User: The target is a Mor transcription activator domain-containing protein from Pedobacter: MPKPVKPVQDNNRHLEIFQALAIGTDPITGEVFSADSPYNQQEIIRPLFFAINQLEALTKKGNQGLARSEEEDKLLVERFGNGSKITELAKLHLRTYGAIKARLLKLERLQK

The starting design is a 64-residue minibinder: PPERYFSKSERIAVLVFESLYDLYIKLKGSSEILDVMRQIFRYLAPGLSPEIVEYLKKIIEKAQ

This is the structural model for those sequences.
């Protein structure tokens, strides 16, 4: 059998699974978990709320924000390579000085 | 007996970890999501079959 070519990429499905669990329901059947189910315990529910928050942020930014972030990154690198100062980049990109510096470090354009 | 017949709890655990791993990748290797996987694994593992425990361990290992 060929291996799956695509990983699961549907953020809505992940969000549905985590949201169902966070309210104490089985994401497969929709049934409410019994009180003694491991999935009804804070040790499961609390970390899942963190994951929900990350997915919701990713969904808001994911389709458009990621593309804009890549485009912004290319422009940032181009401007920095052309000699723009970090203070000027902060103005041009509507970001703080620290945000620009951190991004350039992540893109390996500055020494740590 | 075929091991493909997993309990409801085990099927949910697989769904959760596969989704957490995908989120981990989408967040470019988030240490916080890895910690979520470890927290949930530690809590769930005593109630899971050895086959499922091994599968979830492999997911966590890939994330490290």

Where do they meet?

Advisor: Binder helices 1 and 2 cover a largely hydrophobic site, including the target's helical residues H14, F18, L21, I44, P47, F50 and L55 and its loops around D26 and Y39. All structures and outcomes here are computational predictions of the interface, not measurements. Each variant is compared with the parent, the best design so far.

User: What does L15Y/L23N/K26Y/E32K do?

Advisor: Predicted binding is greatly reduced. In the parent, L15 touches target I17 and I28, L23 meets A51, Q54 and L55, K26 hydrogen-bonds to N11, and E32 rests on F50. The variant cannot be placed reliably. Making L23 polar may hurt, but no substitution is isolated.

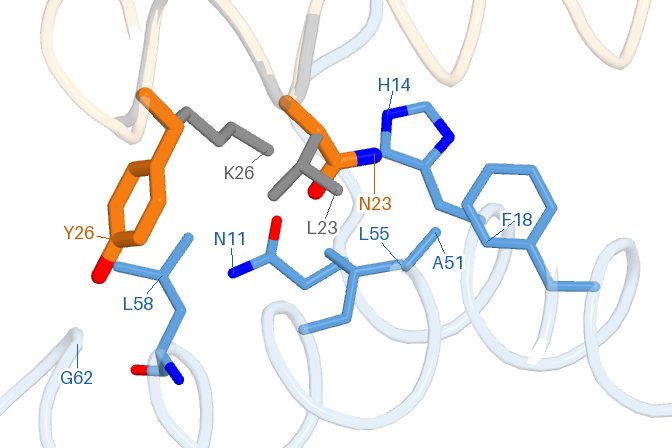
K26Y/L23N overlaid on the parent's pose near target N11, A51 and L55, with old side chains gray, new ones orange and target residues blue. Each close-up shows one of several predicted models, with close polar atoms joined by dashes; the text follows the consensus of the predictions, so the two can differ.

User: And A13W/L20R/L27Y/I33Y?

Advisor: It is expected to reduce affinity sharply. The parent has A13 by target Y39, L20 on F18, and L27 and I33 against Q54. No dependable pose emerges, perhaps because added bulk and charge fit poorly here.

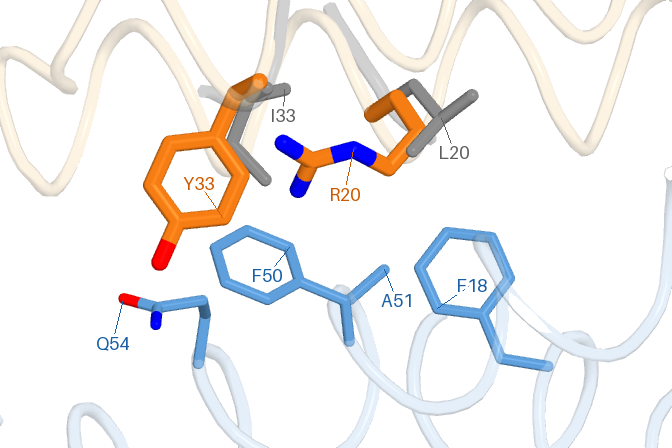
I33Y/L20R overlaid on the parent's pose near target F18, F50 and Q54.

User: What about V16L/L23K in helix 1?

Advisor: Predicted binding falls steeply. Binder V16 only grazes target F18, L21 and L48, while L23 lies against A51, Q54 and L55. The variant's placement is uncertain; lysine may be unwelcome in those mostly nonpolar surroundings.

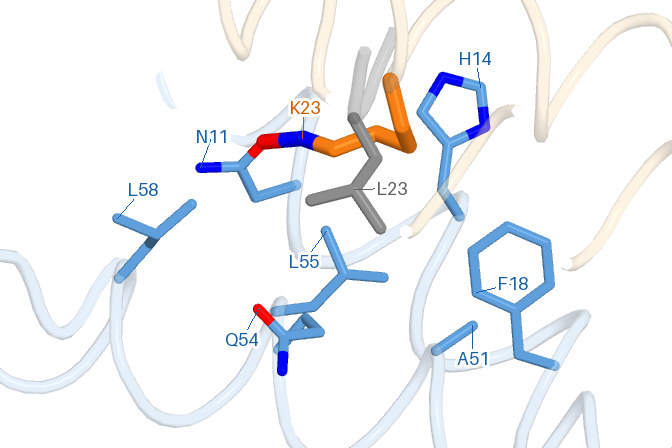
L23K near target A51, Q54 and L55.

User: How does S9H/A13G fare?

Advisor: Predicted binding is reduced. Both positions keep their backbone hydrogen bonds to target Y39, and H9 adds packing against P38 and Y39, but binder L44 loses P38. Glycine may destabilize helix 1.

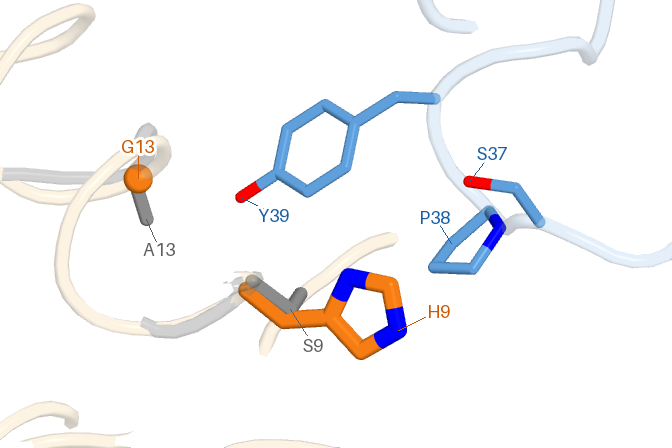
S9H/A13G beside target P38 and Y39.

User: And S19A/L20R?

Advisor: A large loss of affinity is expected, with no trustworthy pose. Alanine removes the hydroxyl of S19, which hydrogen-bonds to target H14, and arginine puts a charge where L20 meets target F18. Either could be responsible.

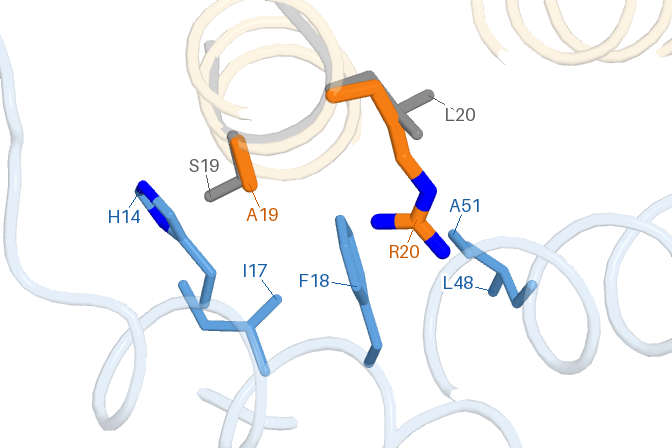
L20R/S19A overlaid on the parent's pose near target H14 and F18.

User: What happens with K8R/Y43K?

Advisor: Predicted binding is improved, and this becomes the parent. R8 keeps the salt bridge to target D26 but not E31. In helix 2, K43 retains target E43 and I44 while giving up P38 and Q41. Binder Q39 gains P47, and V36 loses F50. Lysine may complement the acidic E43, though no salt bridge appears there and either substitution could contribute.

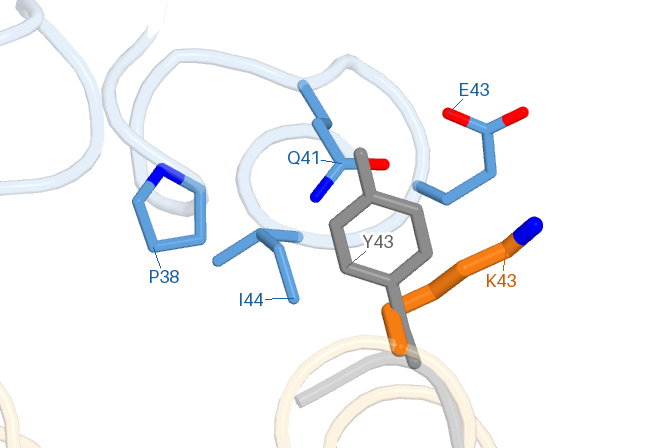
Y43K beside target P38, Q41, E43 and I44.

User: And P1D/L20I?

Advisor: Predicted binding is essentially unchanged, so the parent stays. Binder position 1 has no lasting target contact, and isoleucine meets target F18 as leucine does, preserving the hydrophobic pairing.

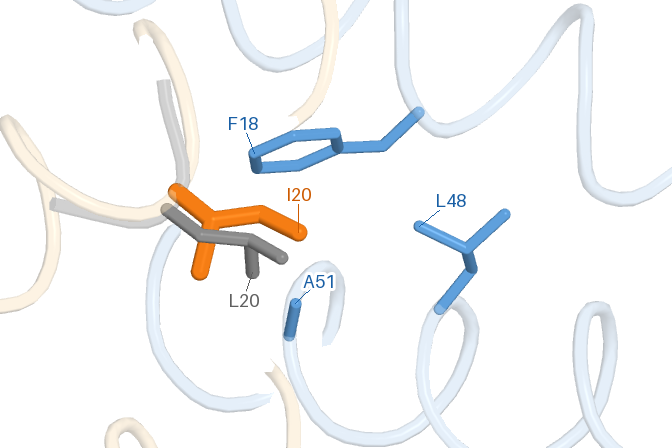
L20I near target F18, L48 and A51.

User: What does S9L/Y55H do?

Advisor: Expected affinity is about the same. L9 keeps the backbone hydrogen bond to target Y39 and adds packing with P38 and Y39, while binder L44 loses P38, a possible trade-off. Position 55, in helix 3, stays out of steady contact.

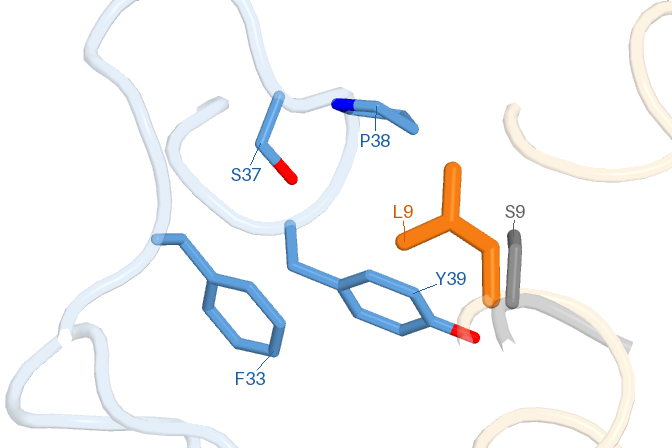
S9L beside target P38 and Y39.

User: And E54D/L56A?

Advisor: Predicted binding holds level. Neither helix 3 position engages the target consistently before or after, which may explain why shorter side chains are tolerated.

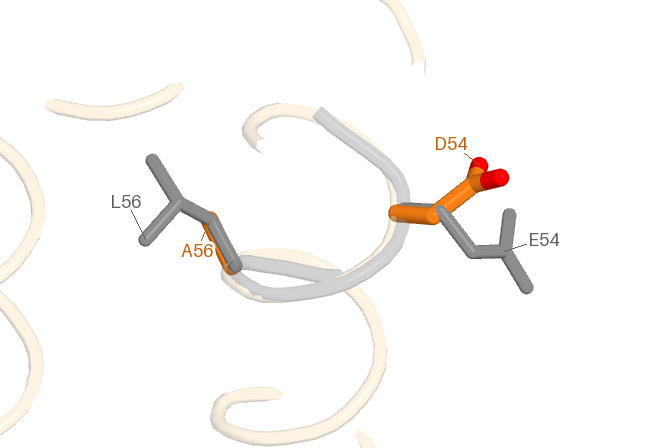
E54D/L56A, with no target residue near enough to draw.

User: How about S19T/L27Y?

Advisor: It is expected to reduce affinity greatly. T19 still touches target H14 and F18 but loses the H14 hydrogen bond. Y27 gains hydrogen bonds to target Q54, yet these do not rescue the variant. Threonine's branch may fit poorly, or tyrosine may be too bulky.

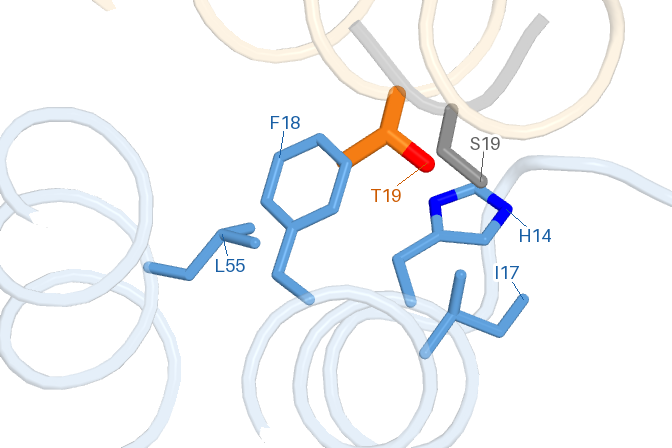
S19T near target H14, I17 and F18.

User: And V36E/L44I in helix 2?

Advisor: Predicted binding is much weaker. The binder's new isoleucine keeps target I44 but loses P38 and Y39, and binder I40 loses L48. E36 touches target F50 as well as P47, bringing a charge onto a nonpolar patch. Both changes plausibly hurt.

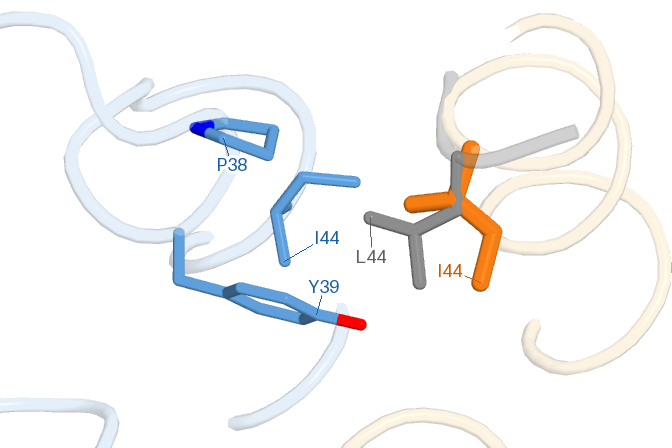
Binder L44I near target P38, Y39 and I44.

User: What about S19N/I52V?

Advisor: Predicted binding is reduced. N19 preserves the hydrogen bond to target H14 and the contact with F18, and binder position 52 lies outside the interface. The contacts do not explain the loss; asparagine may simply be too large.

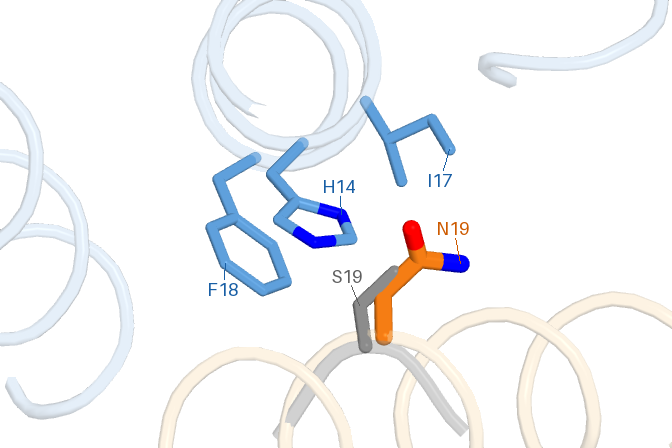
S19N beside target H14 and F18.

User: And I12R/S19D?

Advisor: Expected affinity drops sharply. The parent's I12 nestles among target L21, D26, P27, F33 and Y39, and the variant has no reliable pose. Charge in that mostly hydrophobic pocket, or at position 19 beside target F18, is probably costly.

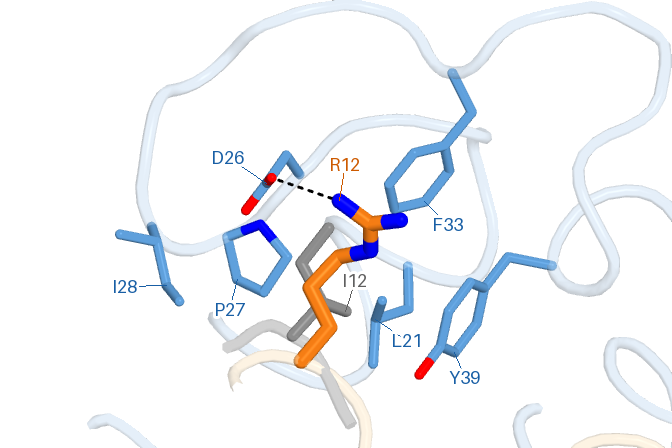
I12R among target L21, P27, F33 and Y39.

User: What does V16L/K26A do?

Advisor: It is expected to enhance affinity and becomes the parent. L16 settles against target F18 and L21, which valine hardly reaches, and binder L23 gains F18. A26 gives up the hydrogen bond to target N11. Better hydrophobic filling is a likely reason, though not isolated. This also points to L23K as the trouble in V16L/L23K.

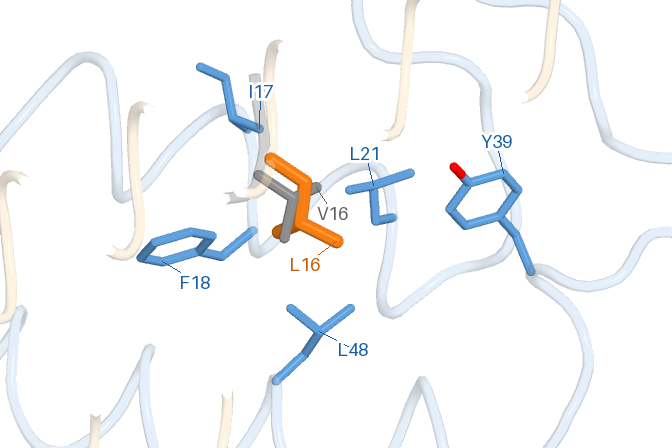
V16L near target F18, L21 and L48.

User: And S9E/K43V?

Advisor: Predicted binding is about unchanged, so neither is kept. E9 adds contact with target P38 and Y39, and V43 touches target E43 and I44 as lysine does. A positive charge at binder position 43 therefore seems dispensable.

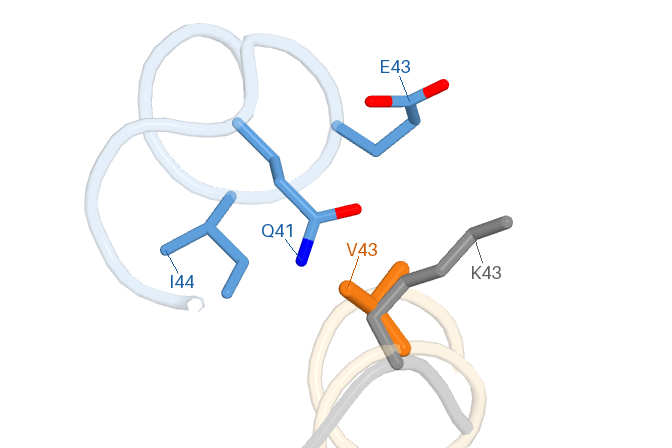
K43V beside target Q41, E43 and I44.

User: How does P1S/S9E/D22E/K57R fare?

Advisor: Predicted binding is improved, making this the parent. E9 lies against target P38 and Y39 and keeps its backbone hydrogen bond. E22 touches target H14 but loses aspartate's hydrogen bond, while S1 and R57 make no persistent contact. Similar packing at position 9 brings no gain in earlier variants, so the cause is unclear.

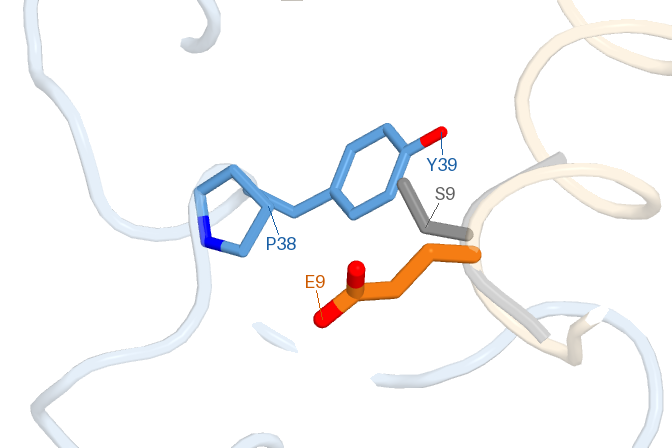
S9E beside target P38 and Y39.

User: And L27H/I33H?

Advisor: It is expected to reduce affinity. H27 keeps target Q54 and L58 and adds a hydrogen bond to Q54; H33 keeps target F50 but trades A51 for Q54. Polar rings may suit this surface less than aliphatic side chains do.

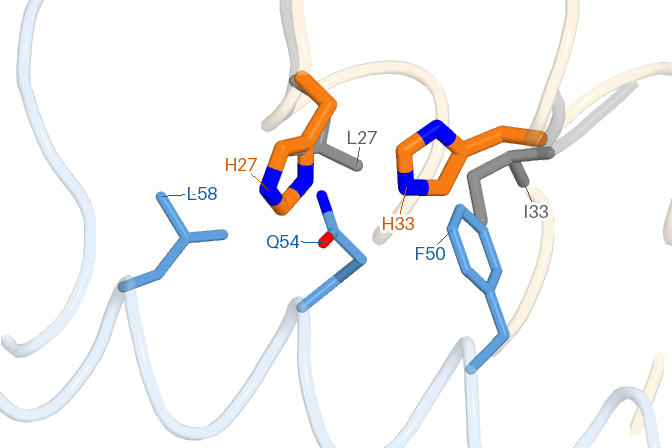
L27H/I33H near target F50, Q54 and L58, with the parent overlaid on the variant's pose.

User: What about L20Y/E22Q?

Advisor: Predicted binding stays much the same, and the parent is retained. Y20 keeps target F18 and reaches A51, which binder I33 loses, while Q22 still touches target H14. Position 20 apparently accepts an aromatic ring.

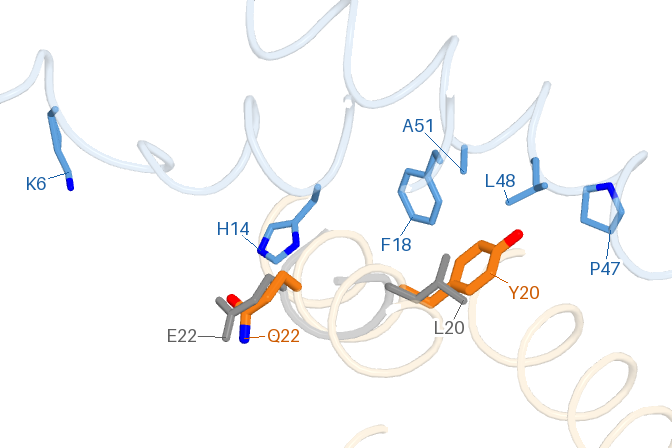
L20Y/E22Q near target H14, F18 and A51.

User: Which design is best overall?

Advisor: The one carrying P1S/K8R/S9E/V16L/D22E/K26A/Y43K/K57R, with a confidently modelled interface and predicted binding greatly improved over the start: SPERYFSREERIAVLLFESLYELYIALKGSSEILDVMRQIFRKLAPGLSPEIVEYLRKIIEKAQ

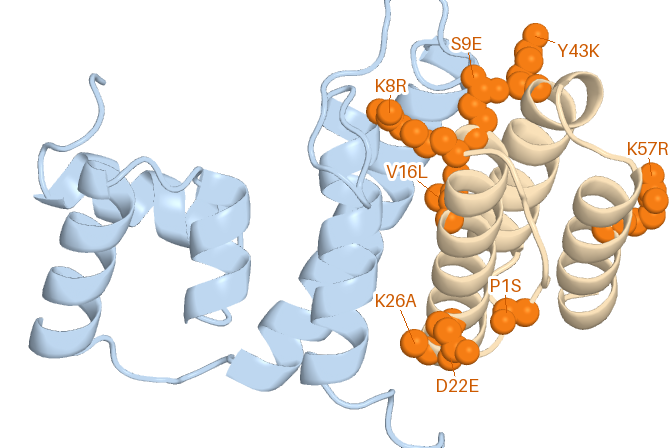
The final complex, with the target pale blue, the binder pale orange and side chains that differ from the start as orange spheres.

User: What does this target want from a binder?

Advisor: The predictions favor a continuous hydrophobic face. On helix 1, I12 fills the pocket at target L21, F33 and Y39, leucines 16, 20 and 23 surround target F18, and L27 reaches Q54 and L58. Position 20 also tolerates isoleucine or tyrosine. On helix 2, I33, V36, I40 and L44 cover the target from F50 through P47 to Y39.

Among polar residues, they favor a small serine at 19 hydrogen-bonding to target H14, and the best design has R8 pairing with target D26 and, once again, E31. Binder positions 9, 22 and 43 are more permissive.

They disfavor variants that replace S19, put charge at 12, 20, 23 or 36, place rings at 27 and 33, or swap L44 for isoleucine, although these substitutions all come with others, so individual blame is inferred. Extra hydrogen bonds to target Q54 are no guarantee of better predicted binding.